Mutating a nanobody against a DUF4440 protein

The target was a DUF4440 domain-containing protein from Gammaproteobacteria: MTTPDAVHEVHVLHDMLEDWFNGRVPAEALGSLLERFSDDFHMVGIRGIRLNKAALSMFFTGAHGSRPGLRIGIDALTLVAPTHDGLVVRYREIHDGMGAASAREALAIFMRTEEGALRWLALQETPAEV

The starting nanobody, numbered sequentially along its chain, was: EVQLVESGGGVVQPGRSLRLSCAASGFELLFHNMHWVRQAPGKGLEWIGNIMLLFPPLYNPSLKSLVTISRDDSTNTLYLQMNSLRAEDTAIYYCARRNPGAYRIRRLGGGALSWGKGTLVTVSS

Predicted starting complex, target first:
């Protein structure tokens, strides 16, 4: 089962992340970025470190404007499965504009709010070949 | 209150390896964009590379095969591993924290980074 709103949300978040890491938006935009994540959000990043939402907020704060020139591309987005309250997707995330390109594979779990909006609930990232 | 203290410098022979340390206090190193930078005698600053939690390390292309940046979160310490040292690697080596902020803050130059005092490495031929 495929859902266009998950495709949209993956792209919207990564556009916002690109702006954030480039420093194109002020620190006050952090709230808008974080509200896309469930309060129960957690992830494991490409370096194997676990982050909950509070730690993710600390990382975004410390990383604001830290990647001038960064471009983030998304491809290979695939619905893995629906869940009772959301869905699971897989995608490939490519970083460029900072010297050598890099990539990661992502498995993301979304939940839906009562209003039907998607929130990122969990994310697992693995380094990948470009 | 941000403090960065480099150590591990000294005199080494060409071809040898050396690991520099940077002890950080006043912040959690894990969540910040951390850099190594060097300055050879009579030269400008040369960026070596950086490390950030959710990104792979980036390195100066001219140094990429010779250096590795790592960190130990339990000791809040940043490391620079240097291999196959050459006379031109003689320099003062600094660690630095990129202070977070928008584009306008970075235009202020020195206010964009918090620096350590440096550690001298001399590669004696």
């Amino acid at each position: 089962m495929t859902t266009p709103d998950a495709v949209h949300e993956v792209h919207v978040l990564h556009d916002m992340l690109e702006d954030w890491f480039n420093g194109r938006v002020p620190a006050e935009a952090l709230g808008s970025l974080l509200e896309r994540f469930s309060d129960d959000f957690h992830m494991v990043g490409i370096r194997g470190i676990r982050l909950n939402k509070a730690a993710l907020s600390m990382f975004f704060t410390g990383a604001h404007g830290s990647r001038p020139g960064l471009r983030i591309g998304i491809d290979a987005l695939t619905l893995v499965a629906p869940t009772h309250d959301g869905l699971v997707v897989r995608y490939r995330e490519i970083h460029d504009g900072m010297g050598a390109a890099s990539a990661r594979e992502a498995l993301a779990i979304f939940m839906r709010t009562e209003e039907g909006a998607l929130r990122w609930l969990a994310l697992q990232e693995t380094p990948a070949e470009v | 209150e941000v403090q960065l203290v480099e150590s591990g410098g000294g005199v080494v022979q060409p071809g040898r390896s050396l690991r520099l340390s940077c002890a950080a206090s006043g912040f959690e190193l894990l969540f910040h964009n951390m850099h190594w930078v060097r300055q050879a005698p009579g030269k400008g600053l040369e960026w070596i590379g950086n490390i950030m939690l959710l990104f792979p390390p980036l390195y100066n292309p001219s140094l990429k095969s010779l250096v590795t940046i790592s960190r130990d979160d339990s000791t809040n310490t940043l490391y620079l591993q240097m291999n196959s040292l050459r006379a031109e690697d003689t320099a003062i080596y600094y660690c630095a924290r990129r202070n977070p902020g928008a584009y306008r803050i970075r235009r202020l130059g020195g206010g964009a980074l918090s620096w350590g005092k440096g550690t001298l490495v001399t590669v004696s031929s």

All structures and binding effects described here were predicted, and none was measured experimentally.

The first mutant combined E28R in CDR1 with R98Q in CDR3. Glu28 had only grazed target Met58, while Arg98 had hydrogen-bonded to the backbone of target Gly65. The pair ranked higher and became the incumbent, the design on which further mutations were built. Arg28 remained peripheral, and Gln98 kept the hydrogen bond while also resting against target Ser66. Elsewhere, binder Arg71 no longer lay near target Arg47. Closer packing and less charge repulsion may have helped, but neither mutation can be credited alone.

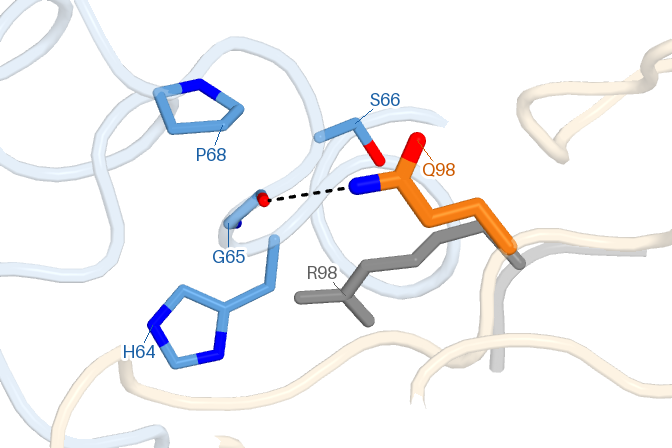
R98Q is shown with the old side chain gray, the new one orange, and target His64, Gly65, Ser66 and Pro68 blue. Each close-up shows one of several predicted models, with close polar atoms joined by dashes; a bond that most other predictions lack is treated as absent in the text.

Next came G101P and R106Y, both in CDR3. Gly101 had shared a backbone hydrogen bond with target His64, and Arg106 had lain against target Gly65, bonding to its backbone. This mutant ranked far lower. Pro101 touched His64 without the bond, Tyr106 found no stable contact, and binder Tyr103 lost its backbone bond to target Gly23. Proline is rigid and lacks an amide hydrogen, so it may have disrupted the loop's pairing.

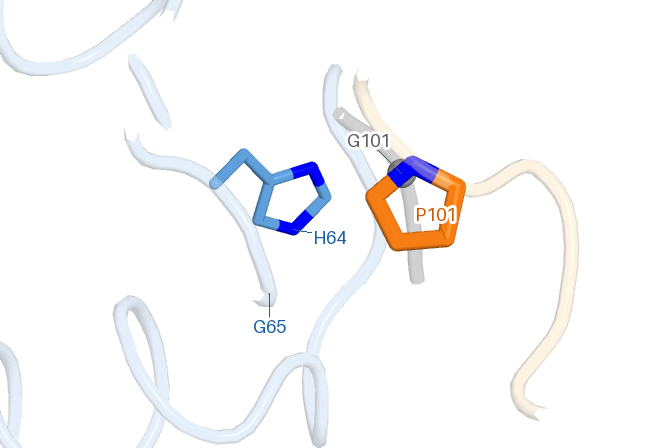
G101P is shown beside target His64 and Gly65.

M52A shortened a CDR2 methionine that had nestled among target Phe59, Ala63, Ser66 and Arg67. It came out far behind in the prediction. Ala52 only brushed target Arg47 and Arg67, and binder Phe55 lost contact with target Leu70. A methyl group was probably too small to fill the space.

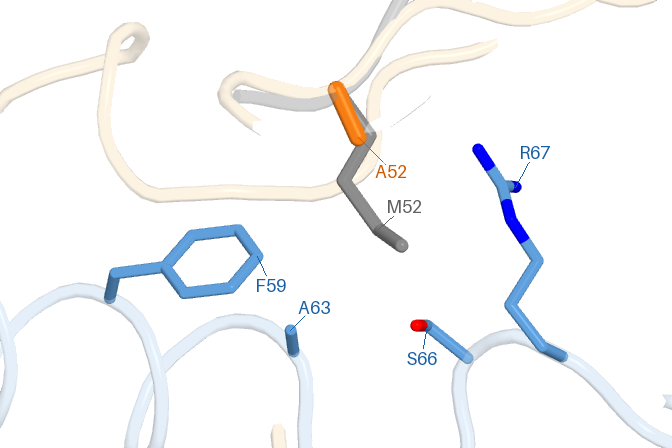
M52A is shown among target Phe59, Ala63, Ser66 and Arg67.

F31Y added a hydroxyl to a CDR1 ring that had rested on target Ala55, Met58 and Phe59. The mutant ranked lower than the incumbent. Tyr31 touched the same residues, so the contacts did not explain the drop, although a polar group may be costly on this nonpolar patch.

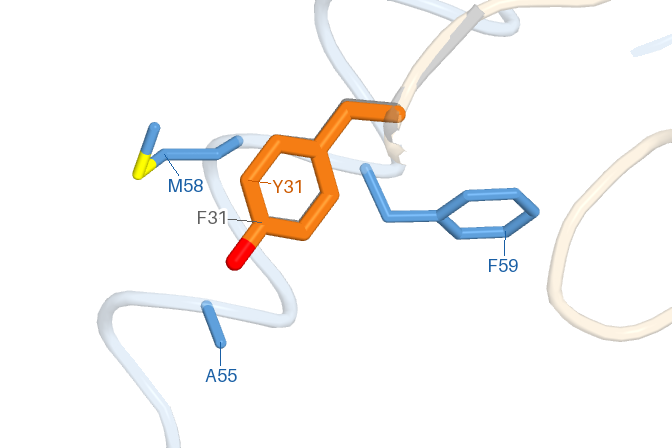
F31Y is shown against target Ala55, Met58 and Phe59.

H32S in CDR1 was paired with M52Y. His32 had leaned on target Gly62, and Met52 on target Phe59, Ala63, Ser66 and Arg67. The result ranked far lower. No reliable bound arrangement emerged, leaving the new contacts unknown. Tyrosine may have been too bulky, though the serine could also have contributed.

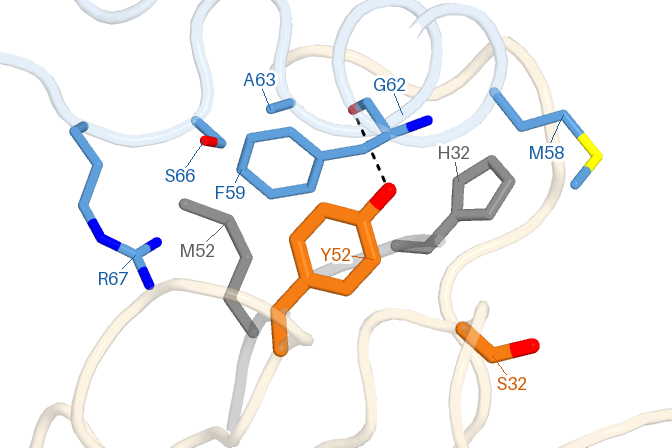
M52Y and H32S are shown near target Phe59, Gly62, Ala63, Ser66 and Arg67.

Another mutant joined G101P to R106F, again replacing the residues bonded to the backbone of target His64 and Gly65. In the prediction it fell far behind. Pro101 touched His64 without bonding, Phe106 had no lasting partner, and the bond from binder Tyr103 to target Gly23 disappeared again. Lost hydrogen bonds were a likely cause, but the proline's effect could not be separated from the arginine's removal.

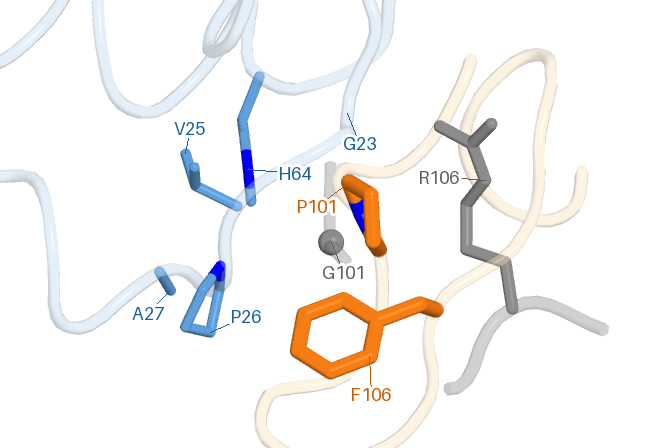
R106F and G101P are shown near target Gly23, Val25, Pro26 and His64, with the old binder overlaid on the new pose.

N33T altered a CDR1 asparagine that had touched target Ser66 and hydrogen-bonded to its backbone. It ranked far lower. Thr33 bonded to target Gly62 and Ser66, but binder Pro57 and Pro100 lost their packing, and binder Gly101 lost its bond to target His64. Threonine branches close to the backbone and may have shifted the neighboring loops, at a cost that new hydrogen bonds did not repay.

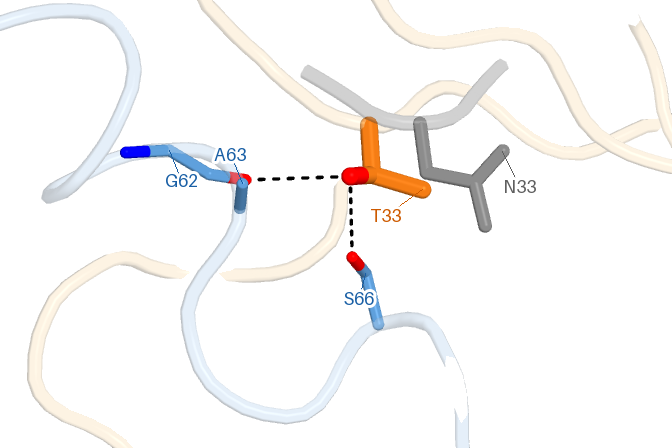
N33T is shown with target Gly62, Ala63 and Ser66.

M52L placed leucine where methionine had contacted target Phe59, Ala63, Ser66 and Arg67. This mutant came out ahead in the prediction and became the incumbent, retaining E28R and R98Q. Leu52 kept those partners except Ser66, and binder Asn33 gained a hydrogen bond to target Arg67. Leucine plausibly supplied the nonpolar volume that alanine lacked, with less bulk than tyrosine and less flexibility than methionine.

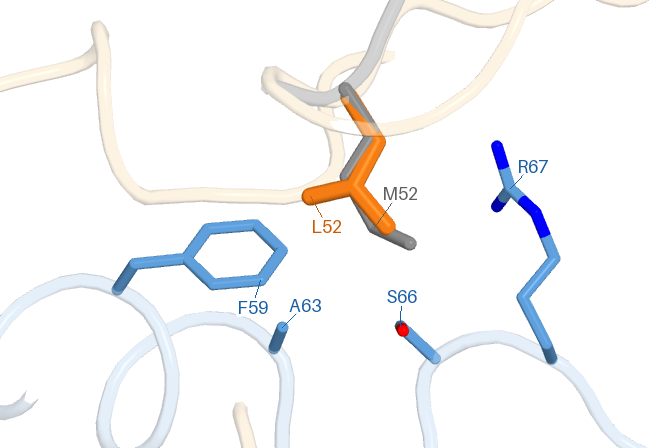
M52L is shown among target Phe59, Ala63, Ser66 and Arg67.

P100R and I105P followed in CDR3, where Pro100 had sat against target Gly62 and Ile105 had skimmed target Arg24. Together they ranked lower than the new incumbent. Arg100 touched target Thr61 instead, Pro105 made no consistent contact, and binder Gly101 lost its bond to target His64. Removing one proline and adding another may have reshaped the loop.

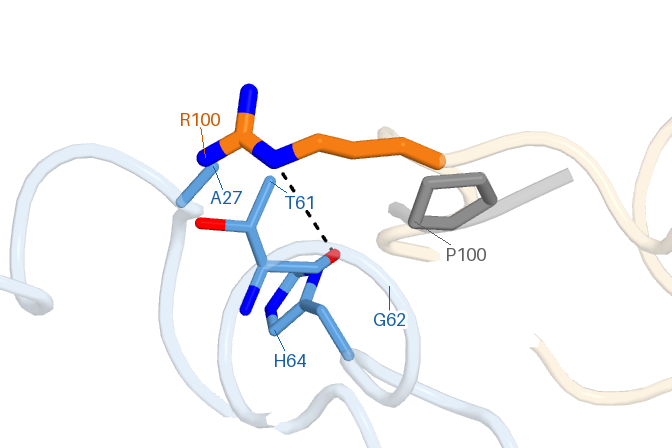
P100R is shown near target Ala27, Thr61, Gly62 and His64.

F55L replaced a CDR2 ring surrounded by target Phe21, Phe59, Arg67, Leu70 and His95. The prediction put it far behind. Of those partners, Leu55 reached only Phe21 and Arg67, and binder Pro100 and Gly101 lost their packing and hydrogen bond, respectively. This pocket seemed to need a broad aromatic surface that leucine could not supply.

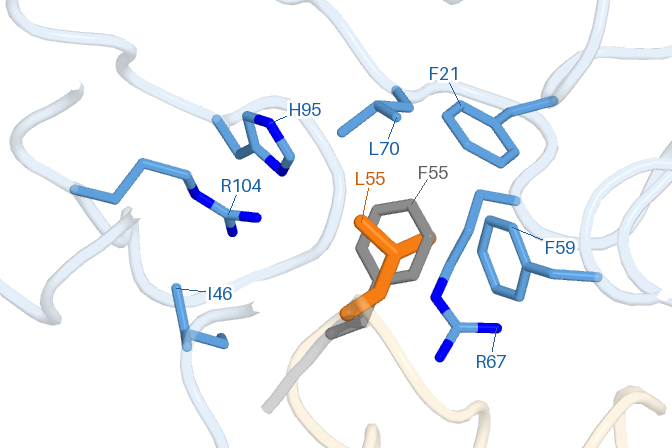
F55L is shown among target Phe21, Phe59, Arg67, Leu70 and His95.

H32N and N33A changed neighbors in CDR1. His32 had touched target Gly62, while Asn33 had hydrogen-bonded to target Ser66 and Arg67. The mutant ranked about level, and the incumbent stayed. Asn32 and Ala33 made only glancing contacts, suggesting that the asparagine's bonds were dispensable. Threonine's earlier penalty therefore more likely reflected its shape, although the accompanying mutations differed.

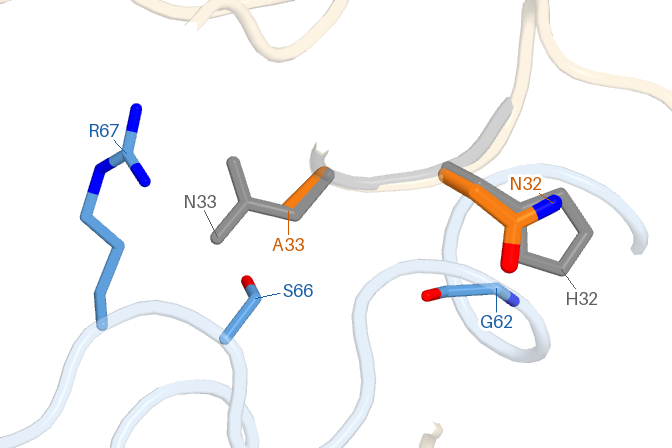
N33A and H32N are shown beside target Gly62, Ser66 and Arg67.

P100R was then made alone, removing the proline that had rested on target Gly62. It ranked lower. Arg100 lay against target Ala27 and Thr61 instead. The mutation was thus unfavorable even without I105P, perhaps because a long, flexible side chain could not replace proline's compact fit and restraint on the loop.

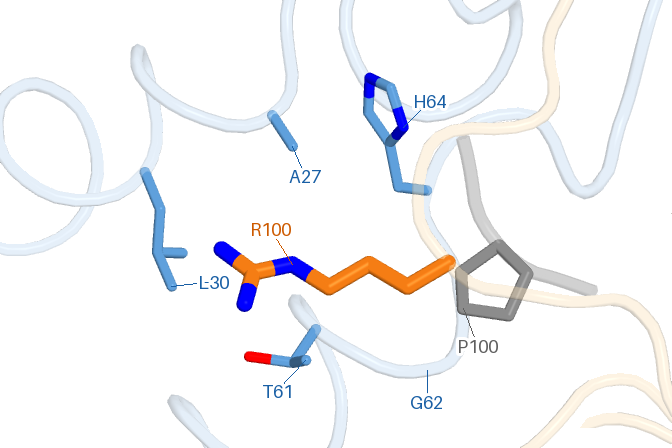
P100R is shown with target Ala27, Leu30, Thr61, Gly62 and His64.

A102I and L108I were combined in CDR3. Ala102 had lightly touched target Gly23, Val25, Pro26 and His64, whereas Leu108 had no regular partner. The ranking was essentially unchanged, and neither mutation was kept. Ile102 made the same faint contacts and Ile108 remained unengaged, so the extra bulk at 102 apparently found nothing to fill.

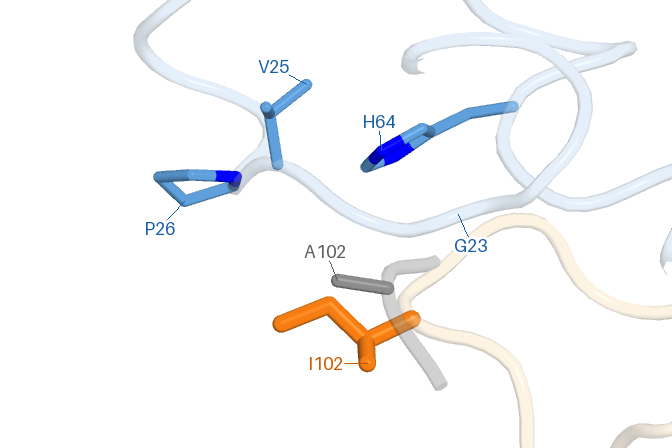
A102I is shown near target Gly23, Val25, Pro26 and His64.

L54V in CDR2 came with Y103V in CDR3. Leu54 had pressed against target Met43, Leu51 and Phe59 and formed a backbone hydrogen bond with target Arg104, while Tyr103 had paired with the backbone of target Gly23. This mutant came out far behind. Both bonds survived and Val103 added packing against Gly23, but Val54 lost Met43 and Leu51, and binder Phe55 lost target Phe59. The shorter reach at 54 was a plausible cause, though it was not tested alone.

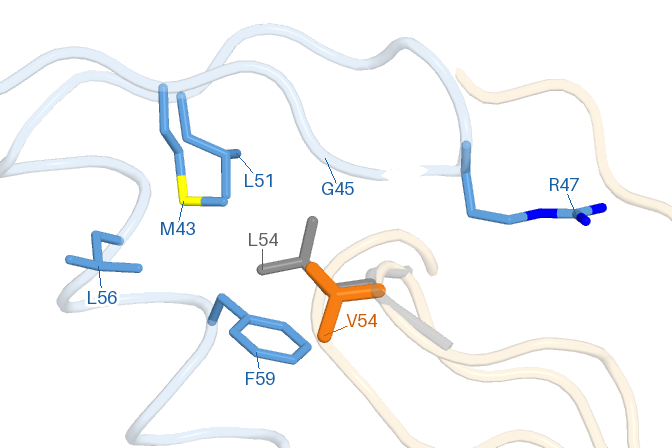
L54V is shown with target Met43, Leu51, Phe59 and nearby residues.

L58Y in CDR2 was paired with G101E. Leu58 had touched target Met98, and Gly101 had bonded to the backbone of target His64. The pair ranked lower. Tyr58 still met Met98, whereas Glu101 lost the bond and only grazed target Ala27 and His64. As with the proline mutants, this suggested a loop shape suited to glycine, though position 101 was never changed alone.

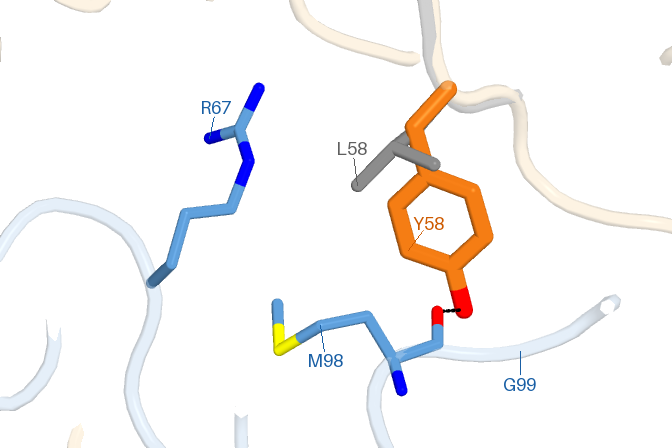
L58Y is shown beside target Arg67, Met98 and Gly99.

The best design overall carried E28R, M52L and R98Q. It ranked far higher than the starting nanobody, and its interface was predicted with confidence.

Its sequence was: EVQLVESGGGVVQPGRSLRLSCAASGFRLLFHNMHWVRQAPGKGLEWIGNILLLFPPLYNPSLKSLVTISRDDSTNTLYLQMNSLRAEDTAIYYCARQNPGAYRIRRLGGGALSWGKGTLVTVSS

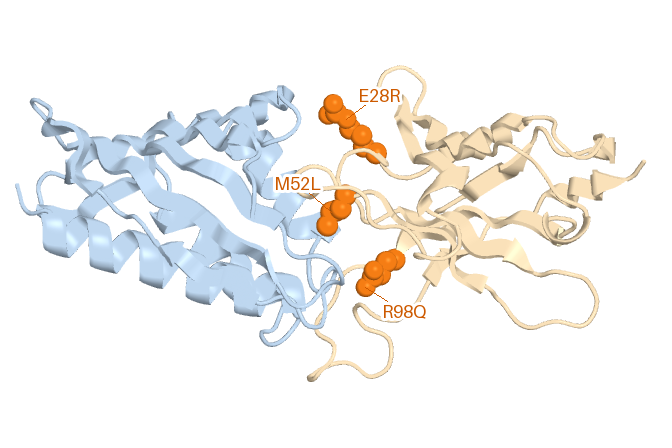
The final complex is shown with the target pale blue, the binder pale orange, and side chains that differ from the start as orange spheres.

Overall, the predictions favored a closely fitted nonpolar cluster around target Phe59. On the binder, that meant leucine at 52, an aromatic ring at 55, phenylalanine over tyrosine at 31 and probably leucine's full reach at 54, alongside the untested Leu53. In CDR3 they favored proline at 100 and, on evidence from paired mutations only, glutamine at 98 and glycine at 101, hydrogen-bonded to the backbone of target Gly65 and His64, respectively. Binder positions 32, 33, 102 and 108 tolerated some substitutions without gain.

The predictions argued against markedly shrinking the cluster's side chains, putting threonine at 33 or putting arginine at 100. Less certainly, they disfavored tyrosine at 52 and the replacement of binder Gly101 or Arg106. Filling the nonpolar site and preserving CDR3's backbone pairing appeared to matter more for predicted binding than adding hydrogen bonds elsewhere.